Client: How does an antibody grip a surface where greasy side chains sit right beside acidic ones? My target is a DNA-binding LytR/AlgR family response regulator from Aurantimonadaceae, and the binder is an antibody Fv.

Target sequence: MKILIVEDEPIIAIDLEDIVLSQVGAAEVLVVDSLDAALSSLAGGIDFALLDIALGSAGETSLPIAQRLLRDRVPFCFVSSSLDNLPATFNAVPKVSKPFRPEQVAELLPVAA

Starting design: VH: QVQLQESGPGLVKPSETLSLTCTVSGFSLDIKVVHWVRQAPGKGLEWLGVISLLGLKGYNTPFTSRLTISVDTSKNQFSLKLSSVTAADTAVYYCARLLYLGNSHWGQGTLVTVSS VL: EIVLTQSPDFQSVTPKEKVTITCRASQSVSYRLHWYQQKPDQSPKLLIKHADELESGIPSRFSGSGSGTDFTLTINSLEAEDAATYYCQQSQSLPYTFGQGTKLEIK

Here is the predicted structure of the unmutated complex.
């Protein structure tokens, strides 16, 4: 199972990595901090994604990744402080506000049951 | 049993580099993130930095020019190097897992004395 | 950097009494505040995570409360073995920081 984390803040990326590997111990985890790196990681296929929305300081967002995942029916969720301004097309996508408790993210991950 | 164990020289000369290793014994998949914390004799706890298995890391601001934290997943080892040490760097050094979904684990700590 | 200030620095207490230790953050840490116990020559031991979650294996006489900037560790009916130094620690932002510590002694 390949899980993509898109997050540009190192401590948050580390937190998310730990949560994923603790919950889905056999997961292959990819962590990227930019839109371009996230788009490149899709070429090998992914099974799930955790997306921050705002990336860096230049107004870059992960929304193009989210749109592609939605179209390809790849499950994902948002983990972000910027949830209030999401386009309506993402209304059904699970969302976690920053700051978060680890359990809020863990419960959205694919279960290895 | 999953355990963290710090190792390295107990005495380091001023201006030299303090070098420590944290070895994870047992099942390595249980320790995903390691924090380094130190405690000067009779003083409080001071966070130094953090590193993940993927090599993502963060440092405490005063140490960004002197501190290097690294991981070698093939050896289940985390390493710390602190350059240009002074007597103020004398402390017990801990490696620890501080995350909350899994078990919380601290190494036993290793005293490093900086003295001529 | 988020400064954590504990109160008191030191307290001498009678067994079976209630002890309250406070931790005040210089800015909000939400619920990302944790409490540790450290006995002499030992590593710190996690007691409370996320302000109010008791760690597995910790006696129920320990409890935590608070959010944002003001937090409290409570020990109901103090035991002799609770003589130790207690630290709060925040994980809201880098760098992680610890409070200066509160030393408890038994009368």

Consultant: It has to cover hydrocarbon without stranding charges away from water or a polar partner. The site is largely helical, with some strand residues and a short loop. Every verdict on binding here comes from a computed assessment of a modelled structure, so nothing is measured. Numbering runs sequentially along each chain rather than by an antibody scheme.

Client: Each round modifies the template, meaning the best design so far. What does heavy-chain V33→A do in CDR-H1?

Consultant: It is predicted to destabilize the complex. Valine rests against target I14 and D18. Alanine yields no reliable pose, so lost packing is only a likely explanation.

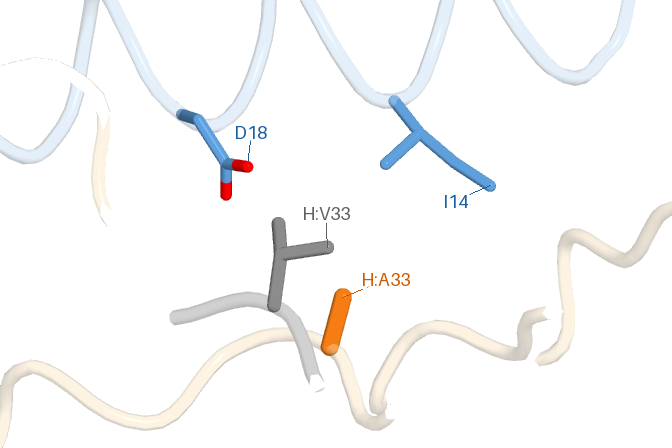
Heavy-chain V33→A with target I14 and D18, showing the old side chain in gray, the new in orange and target residues in blue. The close-ups each come from a single predicted structure, whose polar contacts are dashed; only those that persist from model to model count as bonds in the text.

Client: And heavy-chain L101→F, in CDR-H3?

Consultant: That is predicted to be harmless, with no real gain, so the template stays. Leucine touches target I19, P102 and E103. The ring also reaches S22 and A106, but the wider footprint apparently adds little.

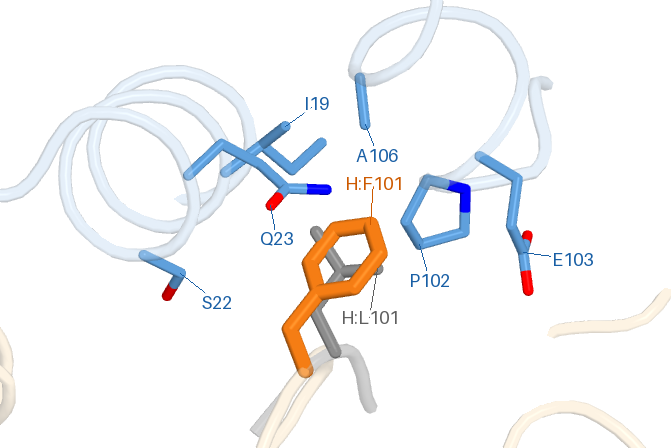
Heavy-chain L101→F with target I19, S22, P102, E103 and A106.

Client: What about heavy-chain K57→F, in CDR-H2?

Consultant: Predicted stability is about the same, and lysine stays. It only grazes target P10 and I14, and phenylalanine only grazes P10, which suggests a peripheral position.

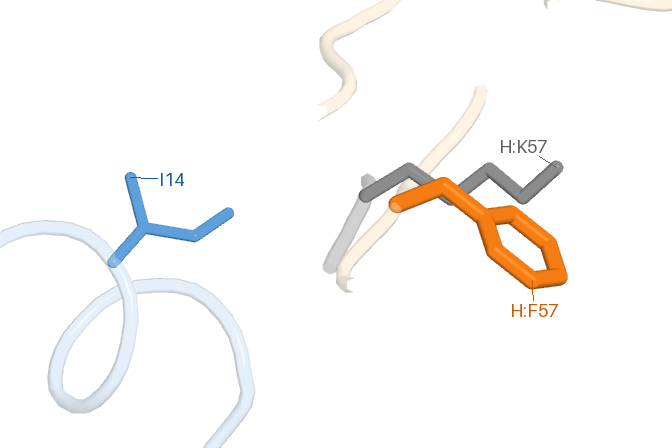
Heavy-chain K57→F with target I14.

Client: Next door, how does heavy-chain L56→Y fare?

Consultant: The mutation is predicted to be harmful. Leucine lies on a nonpolar patch formed by target A13, I14 and V31. Tyrosine may be too bulky or polar for it, though there is no trustworthy pose to check.

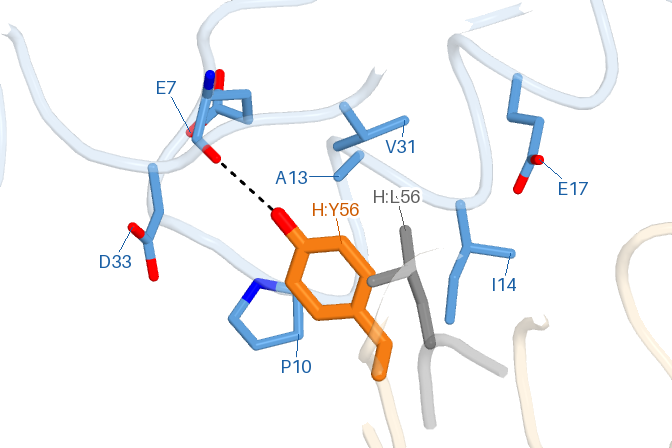
Heavy-chain L56→Y with target residues including A13, I14, E17 and V31.

Client: Suppose the side chain goes altogether, with heavy-chain V33→G?

Consultant: Destabilization is predicted, and the variant cannot be placed with confidence. Since alanine also falls short, valine's branched bulk against target I14 and D18 probably matters.

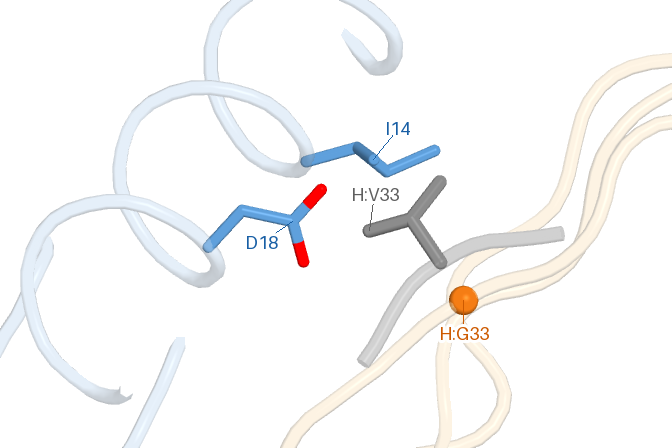
Heavy-chain V33→G with target I14 and D18.

Client: What happens with light-chain Y31→F, in CDR-L1?

Consultant: It is predicted to stabilize the complex and enters the template. Tyrosine lies against target F100 and R101 and hydrogen-bonds to their backbone. Phenylalanine gives up those bonds but keeps the packing and extends it to P99. Perhaps the ring settles better along this loop without a hydroxyl to satisfy.

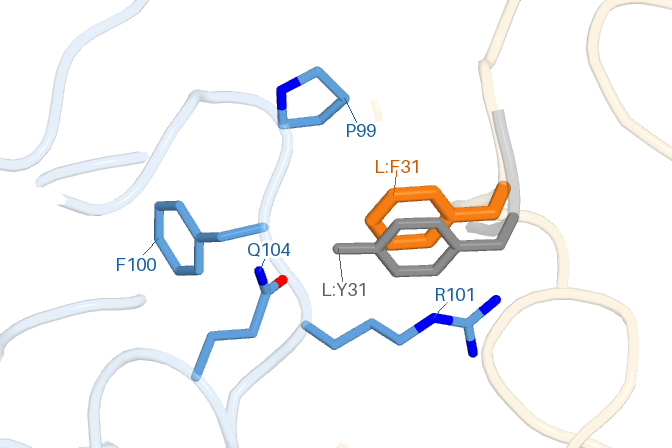
Light-chain Y31→F with target P99, F100, R101 and Q104.

Client: On that template, what about heavy-chain S52→N in CDR-H2?

Consultant: It is predicted to be very harmful. Serine fits against target I14 while hydrogen-bonding to E17. Asparagine can also donate hydrogen bonds, so its extra size may be the trouble, but no dependable pose confirms that.

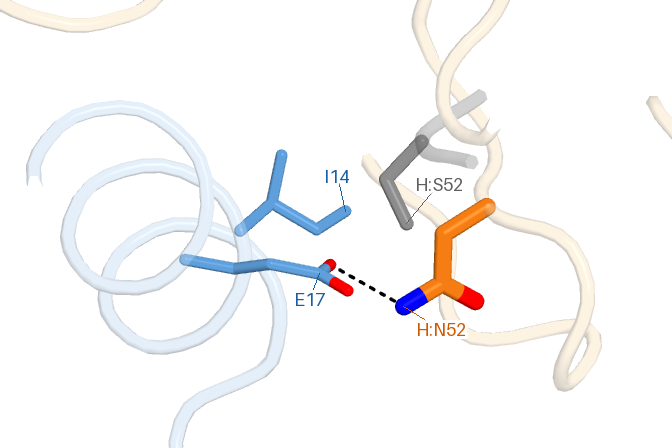
Heavy-chain S52→N with target I14 and E17.

Client: And light-chain H50→Q, in CDR-L2?

Consultant: The prediction is a less stable complex. Histidine meets target P102 and has a backbone hydrogen bond with R101, whereas glutamine scarcely reaches P102. The binder also shifts. Heavy-chain K32 trades target L21 for E17 and heavy-chain L56 gains P10, while heavy-chain V33 loses D18 and heavy-chain S52 loses its bond to E17. The histidine may help position the whole Fv.

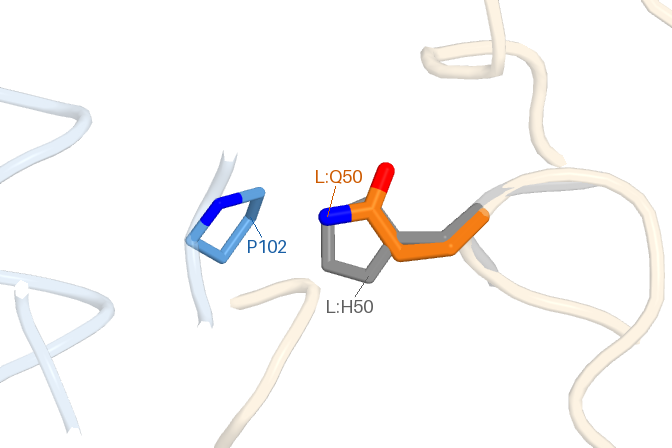
Light-chain H50→Q with target P102, the old binder overlaid on the new pose.

Client: How about light-chain R32→W, in CDR-L1?

Consultant: That is predicted to destabilize the complex severely. Arginine forms a salt bridge with target D15 and a hydrogen bond to the F100 backbone, linking helix and loop. Tryptophan gives no credible pose, and a rigid, neutral ring presumably cannot do both jobs.

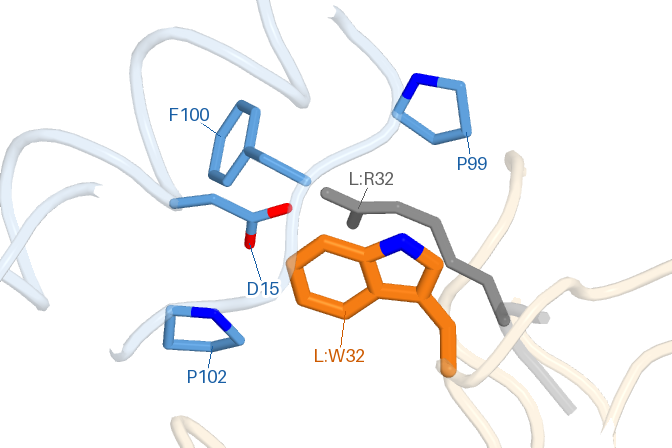
Light-chain R32→W with target D15, P99, F100 and P102.

Client: What does light-chain L94→F do in CDR-L3?

Consultant: It is predicted to be helpful and is carried forward. Leucine touches only target I11, while phenylalanine spans I11 and I14. The larger side chain plausibly covers more of the helix's greasy face.

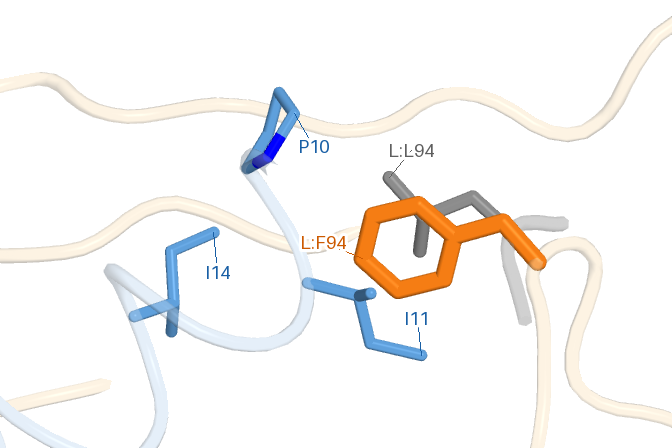
Light-chain L94→F with target P10, I11 and I14.

Client: In the same loop, what about light-chain Y96→N?

Consultant: A more stable complex is predicted, so asparagine joins light-chain F31 and F94 in the template. Tyrosine leans on target I11, which asparagine hardly brushes, and elsewhere heavy-chain K32 gains contact with D18. These contacts do not clearly explain the benefit.

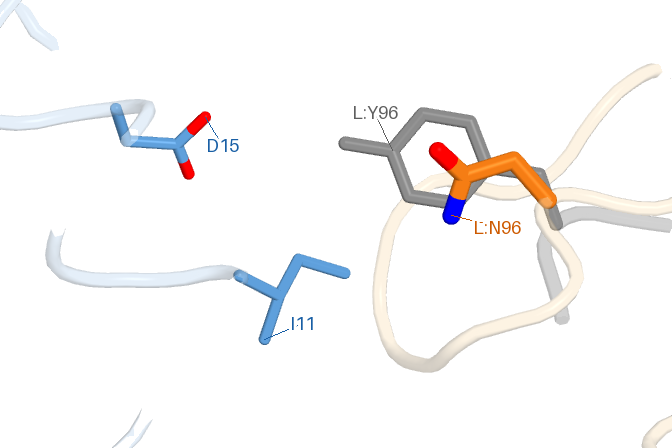
Light-chain Y96→N with target I11 and D15.

Client: Back in CDR-H2, how does heavy-chain L54→G fare?

Consultant: It is predicted to be strongly destabilizing. The backbone hydrogen bond to target E17 survives, but leucine's packing against E17 and V29 disappears. Heavy-chain K32 also loses target D18, heavy-chain S52 loses I14, and heavy-chain L53 loses its backbone bond to E17. Glycine may loosen the loop as well as uncover the patch.

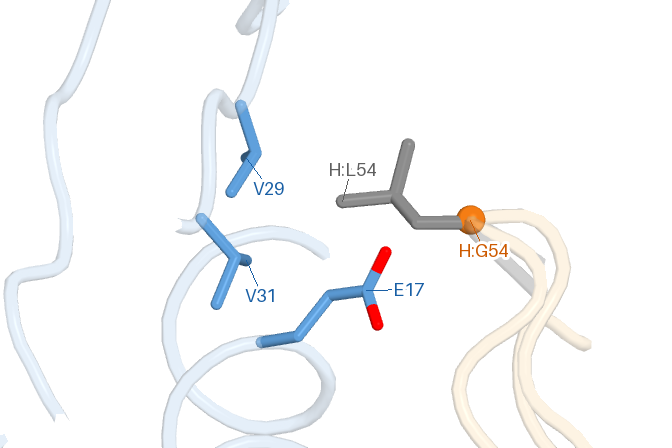
Heavy-chain L54→G with target E17, V29 and V31.

Client: And light-chain S30→F, in CDR-L1?

Consultant: This round is predicted to be neutral, and serine stays. Either residue touches target P99. Light-chain E53 gains packing against R101, but light-chain R32 and H50 lose their hydrogen bonds to that target loop, so the changes may cancel.

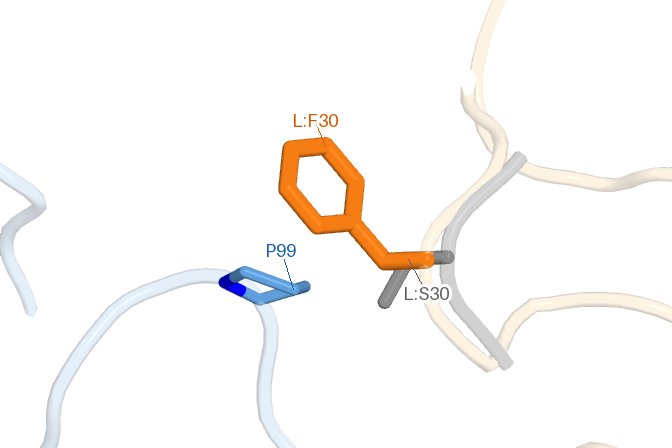
Light-chain S30→F with target P99.

Client: What if the mutation is heavy-chain L54→H?

Consultant: A large loss of stability is predicted. Histidine still lies against target E17 and V29, and it hydrogen-bonds to E17 and the V29 backbone. Yet heavy-chain K32, S52 and L53 lose the same contacts as with glycine. I infer that leucine supports the surrounding arrangement in a way that local hydrogen bonds cannot replace.

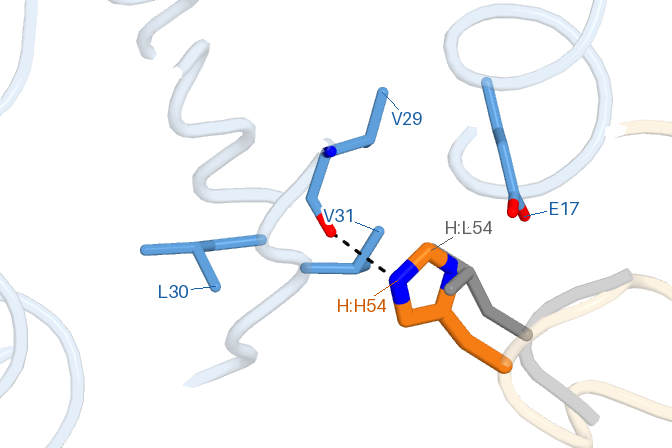
Heavy-chain L54→H with target E17, V29, L30 and V31.

Client: What comes of heavy-chain R97→N, in CDR-H3?

Consultant: It is predicted to be harmless but no improvement, so arginine remains. Its salt bridge to target D18 and hydrogen bond to S22 vanish, and asparagine makes no lasting contact. Heavy-chain Y100 may compensate, since it gains a hydrogen bond to D15 and packing against D15 and P102.

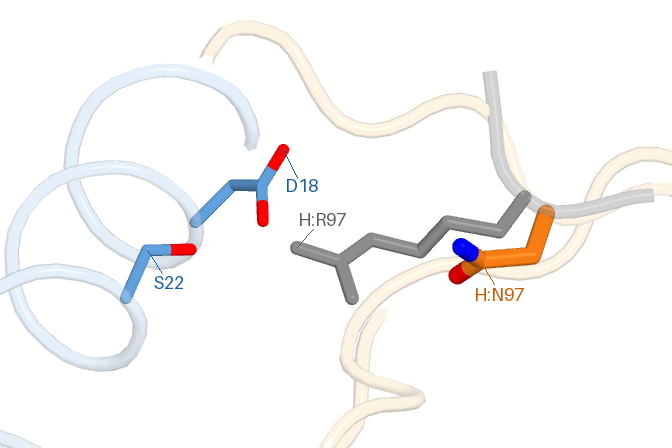
Heavy-chain R97→N with target D18 and S22.

Client: What about restoring leucine with light-chain F94→L?

Consultant: That is predicted to be very harmful. In this template the ring covers target P10 and I11, while leucine reaches only I11. Heavy-chain Y100 gains target P102, and heavy-chain L101 loses Q23. The penalty exceeds the earlier gain, possibly because the ring matters more once light-chain Y96 is gone.

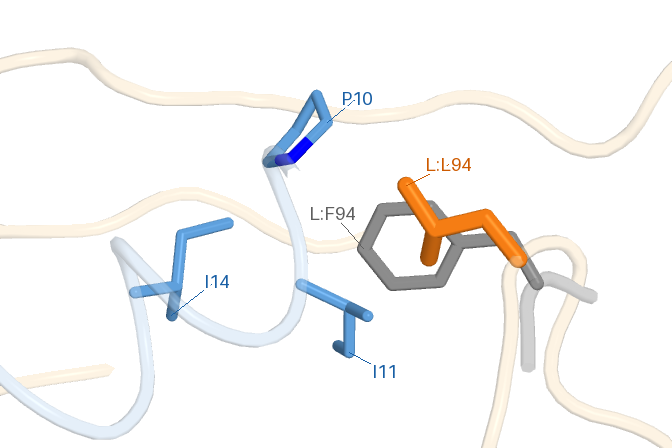
Light-chain F94→L with target P10, I11 and I14.

Client: How does heavy-chain L56→D turn out?

Consultant: It is predicted to destabilize the complex greatly. Aspartate keeps target I14, loses A13 and V31, and brings a negative charge near E17. Heavy-chain V50 gains I14, but heavy-chain K32, S52 and L53 lose their respective contacts with D18, I14 and E17. Repulsion probably compounds the poorer packing. Together with tyrosine, this points to a place for medium-sized hydrocarbon.

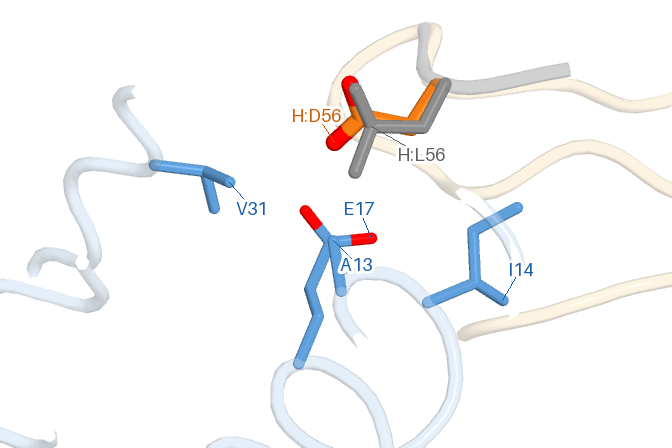
Heavy-chain L56→D with target A13, I14, E17 and V31.

Client: And heavy-chain L101→M?

Consultant: Little change in stability is predicted, so leucine is kept. Here it touches target Q23, P102 and E103, whereas methionine touches P102 and A106. With phenylalanine also tolerated, the position seems to accept various hydrophobic shapes.

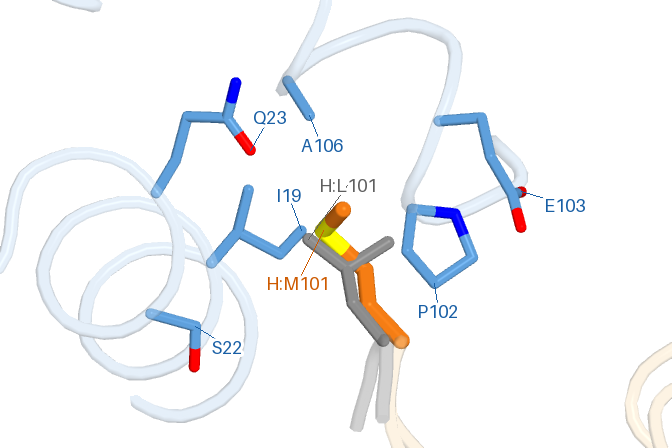
Heavy-chain L101→M with target residues including Q23, P102, E103 and A106.

Client: Which design ranks highest overall?

Consultant: The template carrying light-chain Y31→F, L94→F and Y96→N, with the heavy chain unchanged. It is predicted to form a far more stable complex than the starting design, and its interface is modelled with confidence.

Final design: VH: QVQLQESGPGLVKPSETLSLTCTVSGFSLDIKVVHWVRQAPGKGLEWLGVISLLGLKGYNTPFTSRLTISVDTSKNQFSLKLSSVTAADTAVYYCARLLYLGNSHWGQGTLVTVSS VL: EIVLTQSPDFQSVTPKEKVTITCRASQSVSFRLHWYQQKPDQSPKLLIKHADELESGIPSRFSGSGSGTDFTLTINSLEAEDAATYYCQQSQSFPNTFGQGTKLEIK

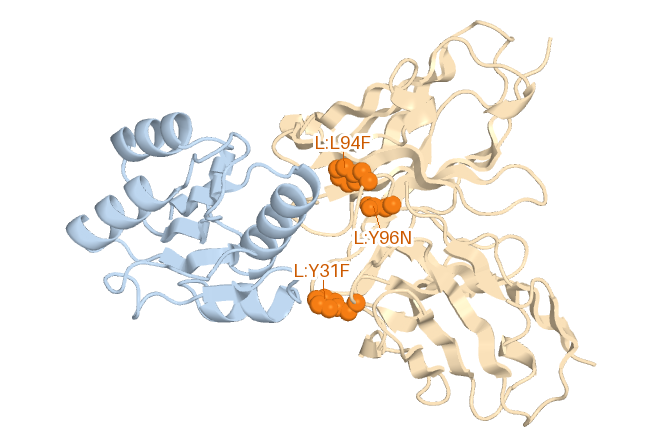
The whole final complex, with the target in pale blue, the binder in pale orange and side chains that differ from the start as orange spheres.

Client: So what does this target want from a binder?

Consultant: The predictions favor well-fitted nonpolar cover, with polar partners for the neighboring acids. On the light chain, that means phenylalanine at 94 over target P10 and I11, and phenylalanine at 31 along target P99 to R101. Light-chain R32 pairs with target D15, and light-chain H50 sits against P102. With light-chain F94 present, asparagine is preferred to tyrosine at 96.

On the heavy chain, they favor valine at 33 against target I14 and D18, a small serine at 52 bonding to target E17, and leucines at 54 and 56 reaching target V29 and V31. Heavy-chain 57, 97 and 101 and light-chain 30 tolerate the substitutions tried, without predicted gain.

They argue against shrinking heavy-chain V33, enlarging heavy-chain S52, replacing heavy-chain L54 with glycine or histidine, or putting tyrosine or an acid at heavy-chain 56. On the light chain, they disfavor tryptophan at 32, glutamine at 50 and leucine at 94. Extra contacts alone do not ensure a predicted gain, so weigh each mutation by what happens across the whole interface.